Biochemist: The target is a carbonic anhydrase from Methanomassiliicoccales, possibly just one domain of it: MLVLKEPKIGNGTYVDPSSSILGDVTIGSGVYVAPNASIRADEPGSKIVIEDECNIQDNVIIHALSGSTVRVGVGSTLAHGCIVHGPCTIGKGCFIGFGSILFDCTLMDGCVVLHRALLTNSHISSSRLISNGAIIDGDLNGDGLPEVPEHHRRFADSVREMNVELASMYGRSRQDDMNRIIGGKQQIY

The starting design is a 63-residue minibinder: MIDARNLSREEKREFALERVEKFLKDLAEARAASADDDSEDSRSFYAAMYISFMSQRSPFIQQ

Here is the predicted structure of the unmutated complex.
Amino acid sequence: MLVLKEPKIGNGTYVDPSSSILGDVTIGSGVYVAPNASIRADEPGSKIVIEDECNIQDNVIIHALSGSTVRVGVGSTLAHGCIVHGPCTIGKGCFIGFGSILFDCTLMDGCVVLHRALLTNSHISSSRLISNGAIIDGDLNGDGLPEVPEHHRRFADSVREMNVELASMYGRSRQDDMNRIIGGKQQIY
Amino acid sequence: MIDARNLSREEKREFALERVEKFLKDLAEARAASADDDSEDSRSFYAAMYISFMSQRSPFIQQ
Repeated sequence: MLVLKEPKIGNGTYVDPSSSILGDVTIGSGVYVAPNASIRADEPGSKIVIEDECNIQDNVIIHALSGSTVRVGVGSTLAHGCIVHGPCTIGKGCFIGFGSILFDCTLMDGCVVLHRALLTNSHISSSRLISNGAIIDGDLNGDGLPEVPEHHRRFADSVREMNVELASMYGRSRQDDMNRIIGGKQQIY
Repeated sequence: MIDARNLSREEKREFALERVEKFLKDLAEARAASADDDSEDSRSFYAAMYISFMSQRSPFIQQ
């Protein structure tokens, strides 16, 4: 019988009430968890660590196999509808694009995975760009993928800072605002 | 030091609107800096950033 540990969630983090967080999950500070995310360490010995300043968007699924870990490094973005299935390690400042699927992967710092990519059994070097629809099965060295352009990285850093500020704002006053909206019978999602 | 946790509802709305304005300005500057890059990957990157950011809007912007 699985006995689920309680998640630990850092200060200044916002978790939308529609999102499900179960088991041995640690979420750092300044994280924004959008609606309908599913973050589940609900198998024996599984663990999920989402480090500070991450942005976890709508309908993201993070799940770890028994005995495995998913780690998402500081300031990384898991964009709409992506799936990160452990064992996985995602480095600092990475961007995982819409609907992309990562399983049994290690991405070093600063990687950008664009939309609808499928990565399995892969180790990706720092600051690499993975194009829309890429299918990668196996390790790649840094020479096989283009580097992320500097201006993309600088822009992504600016956006990360903006998202941290947003998370801080919502994390303290969200319940008050939601109660007024729901209490006024507004049902627009 | 300004603590966003102490802002009124109206101040939070103003902050959210200013945040969108800053994002759009920074996006325009980044696209100008990459104007010679007309690749599908570049277009997809900026589109993803735009959609990702705009979907985290404050309820006050969504009216």

Where does it sit?

Structural biologist: Every structure and outcome here is a computed prediction, not a measurement. The binder's two helices lie against a helical stretch of the target, from H151 to Y170, which offers the nonpolar F155, V159, M162, L166 and M169. The second helix also reaches target loops carrying F95, F98, L114 and S131.

Biochemist: Take the binder with M to R at position 1 and Y to F at position 46. What do the original residues touch?

Structural biologist: M1, in the N-terminal loop, has no lasting contact, while Y46 in the second helix rests on the target's H152 and F155. Predicted affinity increases, making this the best design so far. R1 stays free and F46 keeps both partners. The hydroxyl seems dispensable, but neither substitution can be credited alone.

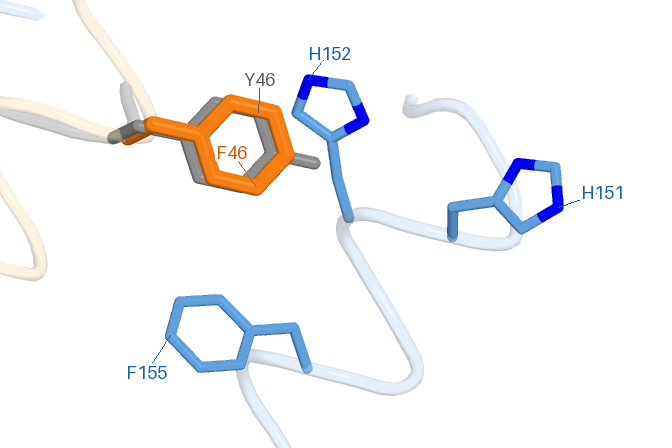
Y to F at position 46 near target H152 and F155, with the old side chain gray, the new one orange and target residues blue. The close-ups each come from a single predicted structure, whose polar contacts are dashed; the text counts only contacts that most of the models share.

Biochemist: What about F to D at position 45, F to M at position 53 and Q to N at position 63?

Structural biologist: In the second helix, F45 contacts target H152, and F53 contacts M162 and L166. The terminal Q63 touches target Y189. Predicted affinity decreases sharply, so all three are dropped. The binder can no longer be placed reliably. Removing two aromatic rings and adding a charge to a nonpolar face is a plausible cause.

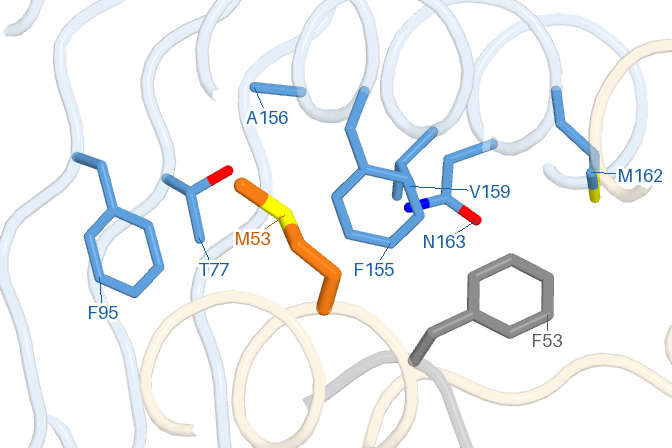
F to M at position 53, with target F155, V159 and M162.

Biochemist: And S to D at position 42?

Structural biologist: S42, in the second helix, hydrogen-bonds to target H152. Predicted affinity is essentially unchanged, and serine stays. The pose shifts, but aspartate makes the same bond, suggesting that either small polar residue serves.

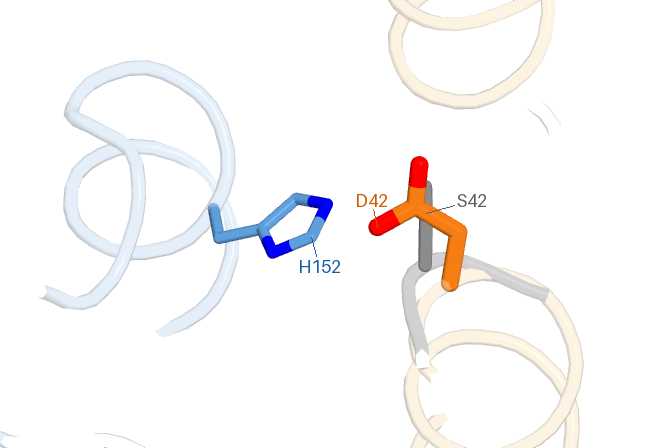
S to D at position 42 beside target H152.

Biochemist: Suppose we combine D to A at position 41 with I to V at position 51.

Structural biologist: Both are in the second helix. D41 lies against target L114 and L129 and hydrogen-bonds to S131, while I51 meets F98. The pair is predicted to impair binding and is discarded. V51 still reaches F98, but A41 loses the hydrogen bond and only grazes the leucines, making it the likelier cause.

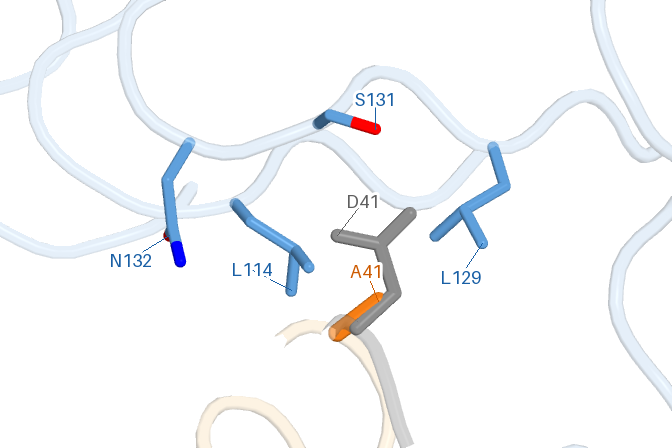
D to A at position 41, with target L114, L129 and S131.

Biochemist: How about R to P at position 9, F to L at position 46 and I to M at position 51?

Structural biologist: R9, in the first helix, touches target Y189 and the like-charged R180. F46 sits on H152 and F155, and I51 on F98. Predicted affinity holds about level, so none is kept. P9 loses its contacts, L46 keeps only F155, and M51 retains F98, while binder R1 gains a salt bridge to E53. Gains and losses may cancel.

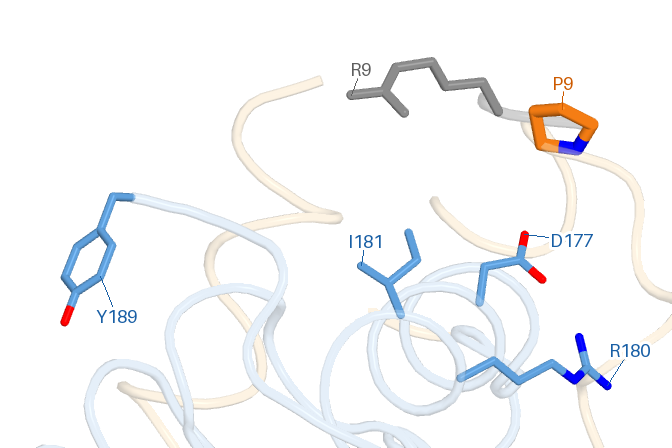
R to P at position 9 near target R180 and Y189.

Biochemist: Consider F to L at position 15, D to G at position 36 and S to D at position 42.

Structural biologist: F15, in the first helix, leans on target E165 and M169. D36, in the loop between the helices, has no stable partner, and S42 bonds to H152. Predicted affinity increases greatly, and this becomes the best design so far. Contacts at these positions stay the same, but the backbones of binder I2 and A4 now hydrogen-bond to target E165 and S168, and binder R5 moves away from the like-charged R172. Since D42 alone made little difference, L15 or G36 may help the N-terminal loop settle.

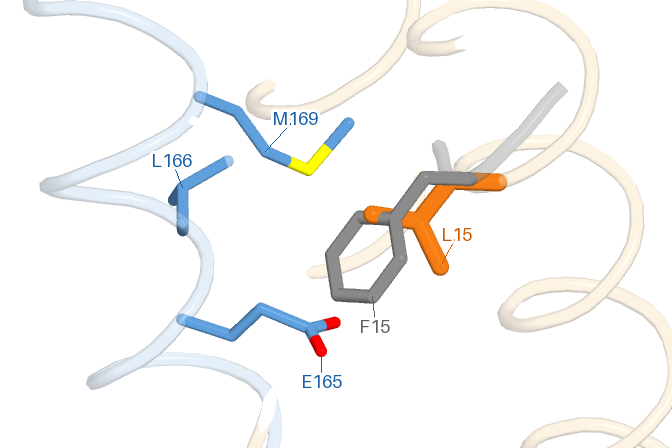
F to L at position 15, with target E165, L166 and M169.

Biochemist: What happens with V to A at position 20?

Structural biologist: V20, in the first helix, makes no persistent target contact. The substitution is predicted to impair binding severely, so valine remains. A20 has no partner either, and binder A4 and L15 lose packing against S168 and E165. Local contacts don't explain this; valine may support the binder's own fold.

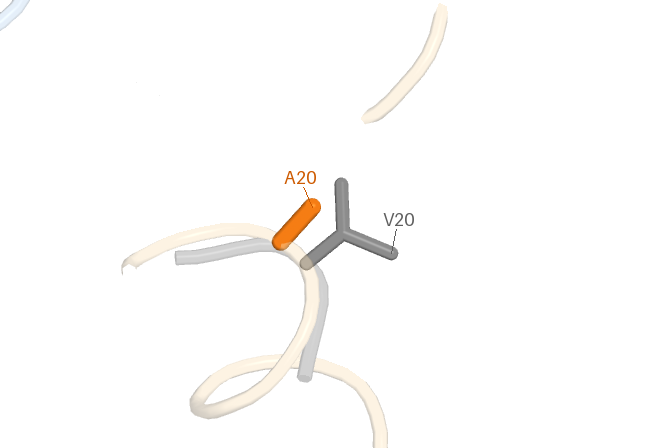
V to A at position 20, with no target residue close enough to draw.

Biochemist: And R to Y at position 5?

Structural biologist: R5, in the N-terminal loop, rests against target S168. There is a large decrease in predicted affinity, and tyrosine is not kept. It only brushes R172, and the backbone hydrogen bonds from binder I2 and A4 disappear, suggesting that the loop is dislodged.

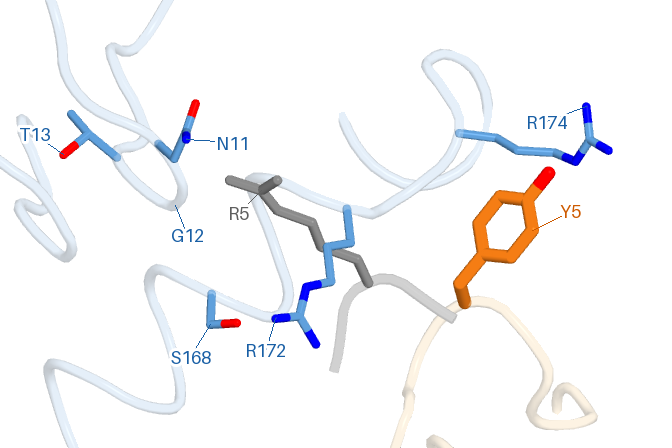
R to Y at position 5 near target G12, S168 and R172.

Biochemist: What does R to W at position 57 do?

Structural biologist: R57, late in the second helix, touches target L166 and hydrogen-bonds to N163 and the backbone of M162. The substitution is predicted to improve binding and joins the best design so far. Tryptophan covers M162, E165, L166 and M169 while still bonding to N163. Its broad ring probably suits this largely nonpolar patch, and its NH can donate a hydrogen bond.

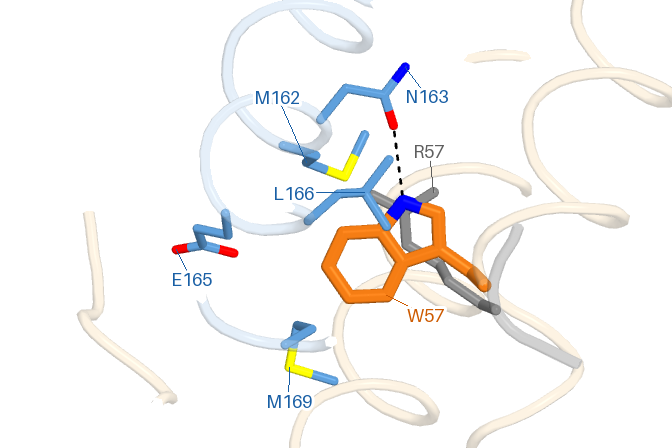
R to W at position 57, with target M162, N163, L166 and M169.

Biochemist: How does A to Q at position 4 fare?

Structural biologist: A4 nestles against target S168 and M169, its backbone bonded to S168. Predicted affinity decreases, so alanine stays. Glutamine hydrogen-bonds to E165 and S168, but binder R1 loses its salt bridges to E53 and E161. The longer side chain may win local contacts by displacing the chain's end.

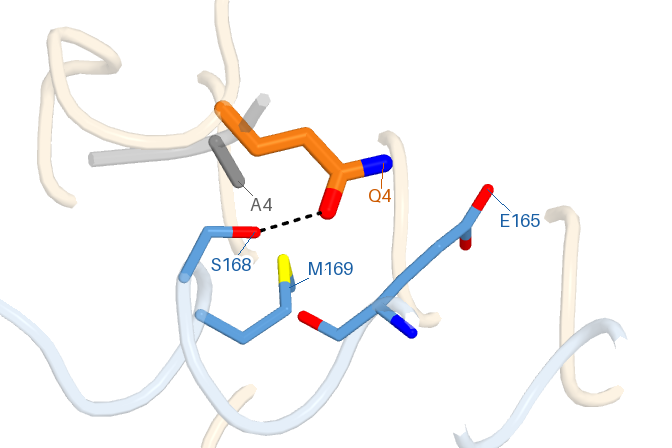
A to Q at position 4, with target E165, S168 and M169.

Biochemist: And W to Q at position 57?

Structural biologist: W57 spans the target patch from M162 to M169 and bonds to N163. Glutamine is predicted to impair binding greatly and is set aside. It scarcely reaches L166, and the N163 bond is gone. Arginine and tryptophan both make that bond, so reach seems to matter, with tryptophan adding nonpolar coverage.

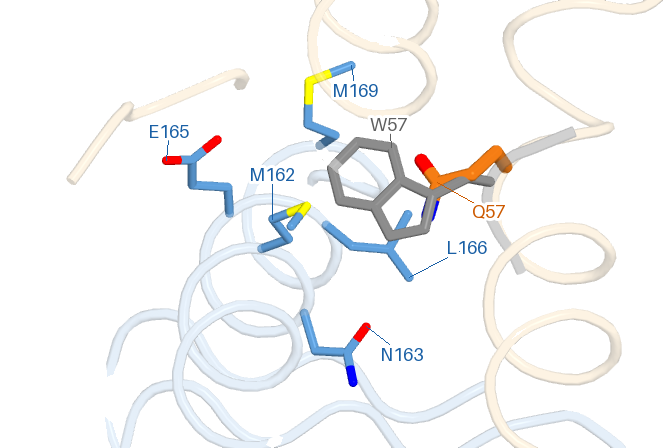
W to Q at position 57, with target M162, N163, L166 and M169.

Biochemist: Take R to W at position 1 with S to A at position 55.

Structural biologist: R1 forms salt bridges with target E53 and E161 and touches V164. S55, in the second helix, hydrogen-bonds to target H80. Predicted affinity decreases, and neither is retained. W1 lies on V164 and E165 but cannot pair charges, and A55 loses H80. Either loss could be responsible.

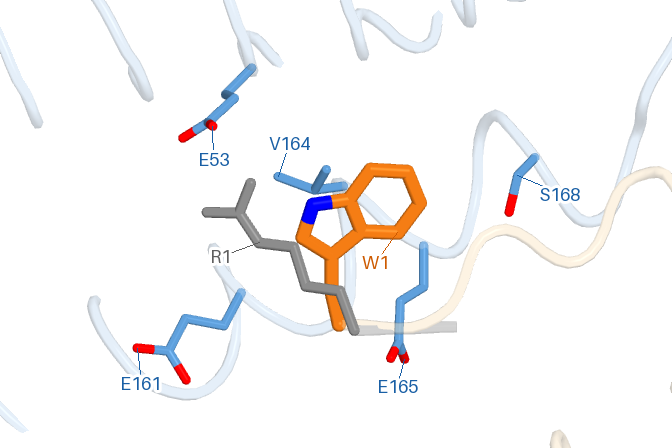
R to W at position 1 near target E53, E161 and V164.

Biochemist: What about K to L at position 22?

Structural biologist: K22, in the first helix, lies against target M162. Predicted affinity barely moves, so lysine stays. Leucine makes the same contact, which suggests the charge is unimportant.

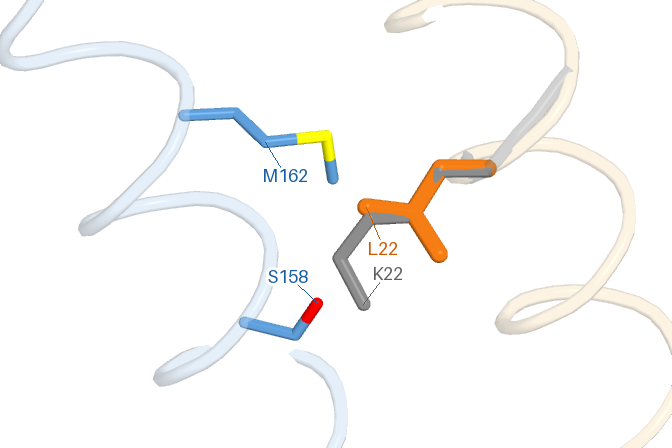
K to L at position 22, with target S158 and M162.

Biochemist: And K to R at position 22?

Structural biologist: The starting point is again lysine against M162. Predicted affinity is about the same, and arginine is not adopted. It also touches M162, so a stretch of aliphatic side chain appears sufficient.

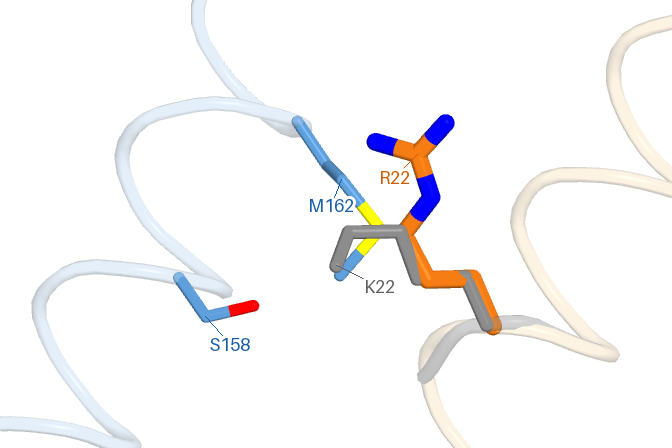
K to R at position 22, with target S158 and M162.

Biochemist: Consider I to V at position 2, R to S at position 5 and M to L at position 49.

Structural biologist: The I2 backbone bonds to target E165, and R5 now only skims the area around S168 and R172. M49, in the second helix, fits among target F95, F155, A156 and V159. Predicted affinity decreases steeply, so all are dropped. The pose shifts, V2 and S5 lose contact, R1 loses its salt bridges, and L49 keeps only F155 and V159. Branched leucine may lack methionine's reach, but the released loop could matter as much.

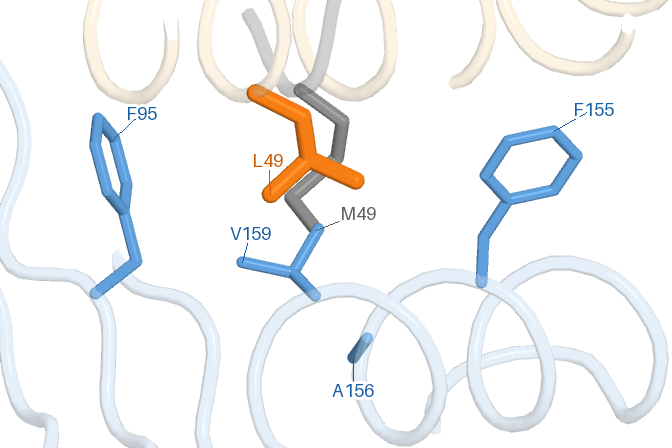
M to L at position 49, with target F95, F155, A156 and V159.

Biochemist: How about I to K at position 2, K to Y at position 12 and F to L at position 45?

Structural biologist: I2 has its backbone bond to E165. K12, in the first helix, touches target M169 and bonds to the backbones of M169 and G171. F45 contacts V112, H152 and F155. Together they are predicted to impair binding heavily, and none is kept. Y12 finds new partners in R172, S173 and D176, but K2 makes no lasting contact and R1's salt bridges vanish. L45 trades V112 and F155 for L114. The new contacts apparently cannot offset these losses.

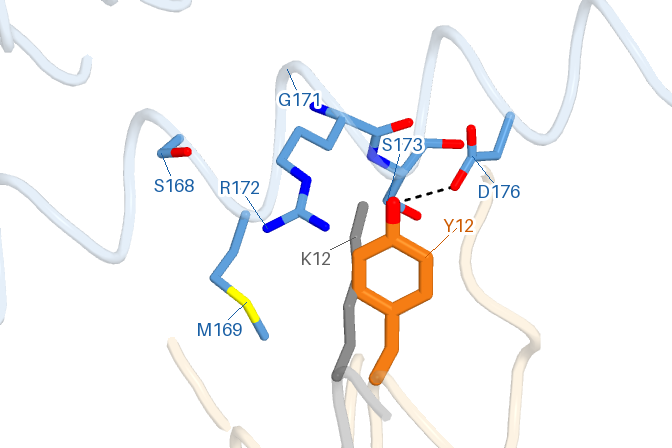
K to Y at position 12 near target M169, R172, S173 and D176.

Biochemist: And R to F at position 5?

Structural biologist: R5 lightly touches target G12, S168 and G171 through S173. Predicted affinity is little changed, so arginine remains. Phenylalanine settles on G171 and R172 without costing the loop its hydrogen bonds. Ring size alone therefore seems not to explain the tyrosine result, and why a hydroxyl would matter so much is unclear.

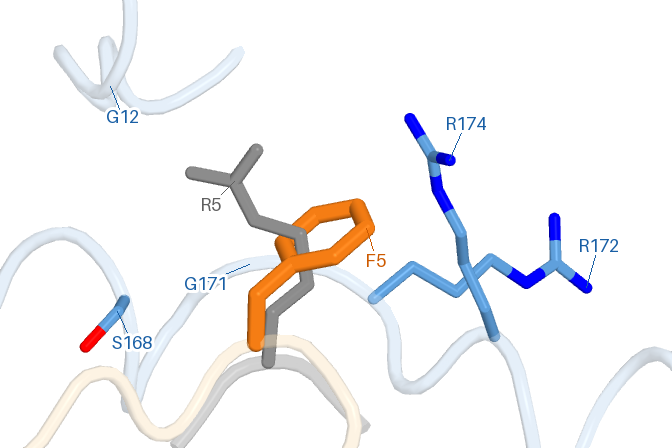
R to F at position 5 near target G171 and R172.

Biochemist: Which design comes out best overall?

Structural biologist: The one carrying R1, L15, G36, D42, F46 and W57. Its modelled interface is confident, and its predicted affinity is far above the start: RIDARNLSREEKRELALERVEKFLKDLAEARAASAGDDSEDDRSFFAAMYISFMSQWSPFIQQ

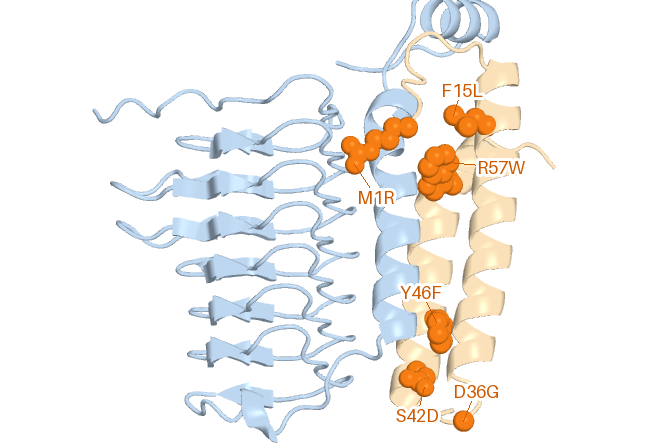
The final complex, with the target pale blue, the binder pale orange and side chains that differ from the start as orange spheres.

Biochemist: So what does this target want from a binder?

Structural biologist: The predictions favor nonpolar coverage of its helical face, with binder F23, F45, F46 and M49 around target F155, and F53 on M162. The clearest single gain is tryptophan at position 57, covering the methionine-rich patch while bonding to N163. Around that core, they favor D41 and S55 as hydrogen-bond partners for target S131 and H80. They also favor a closely fitted N-terminal loop, with R1 against target E53 and E161, the I2 backbone on E165 and a small A4 against S168.

The best design has L15 and G36, though their separate contributions are unknown. Position 22 accepts lysine, leucine or arginine, and position 42 serine or aspartate. The predictions argue against glutamine at 4 or 57, tyrosine at 5, and alanine at 20, even though that position lies off the interface. They also disfavor combinations that strip rings or reach from the core, or that gain new contacts while loosening the N-terminal loop.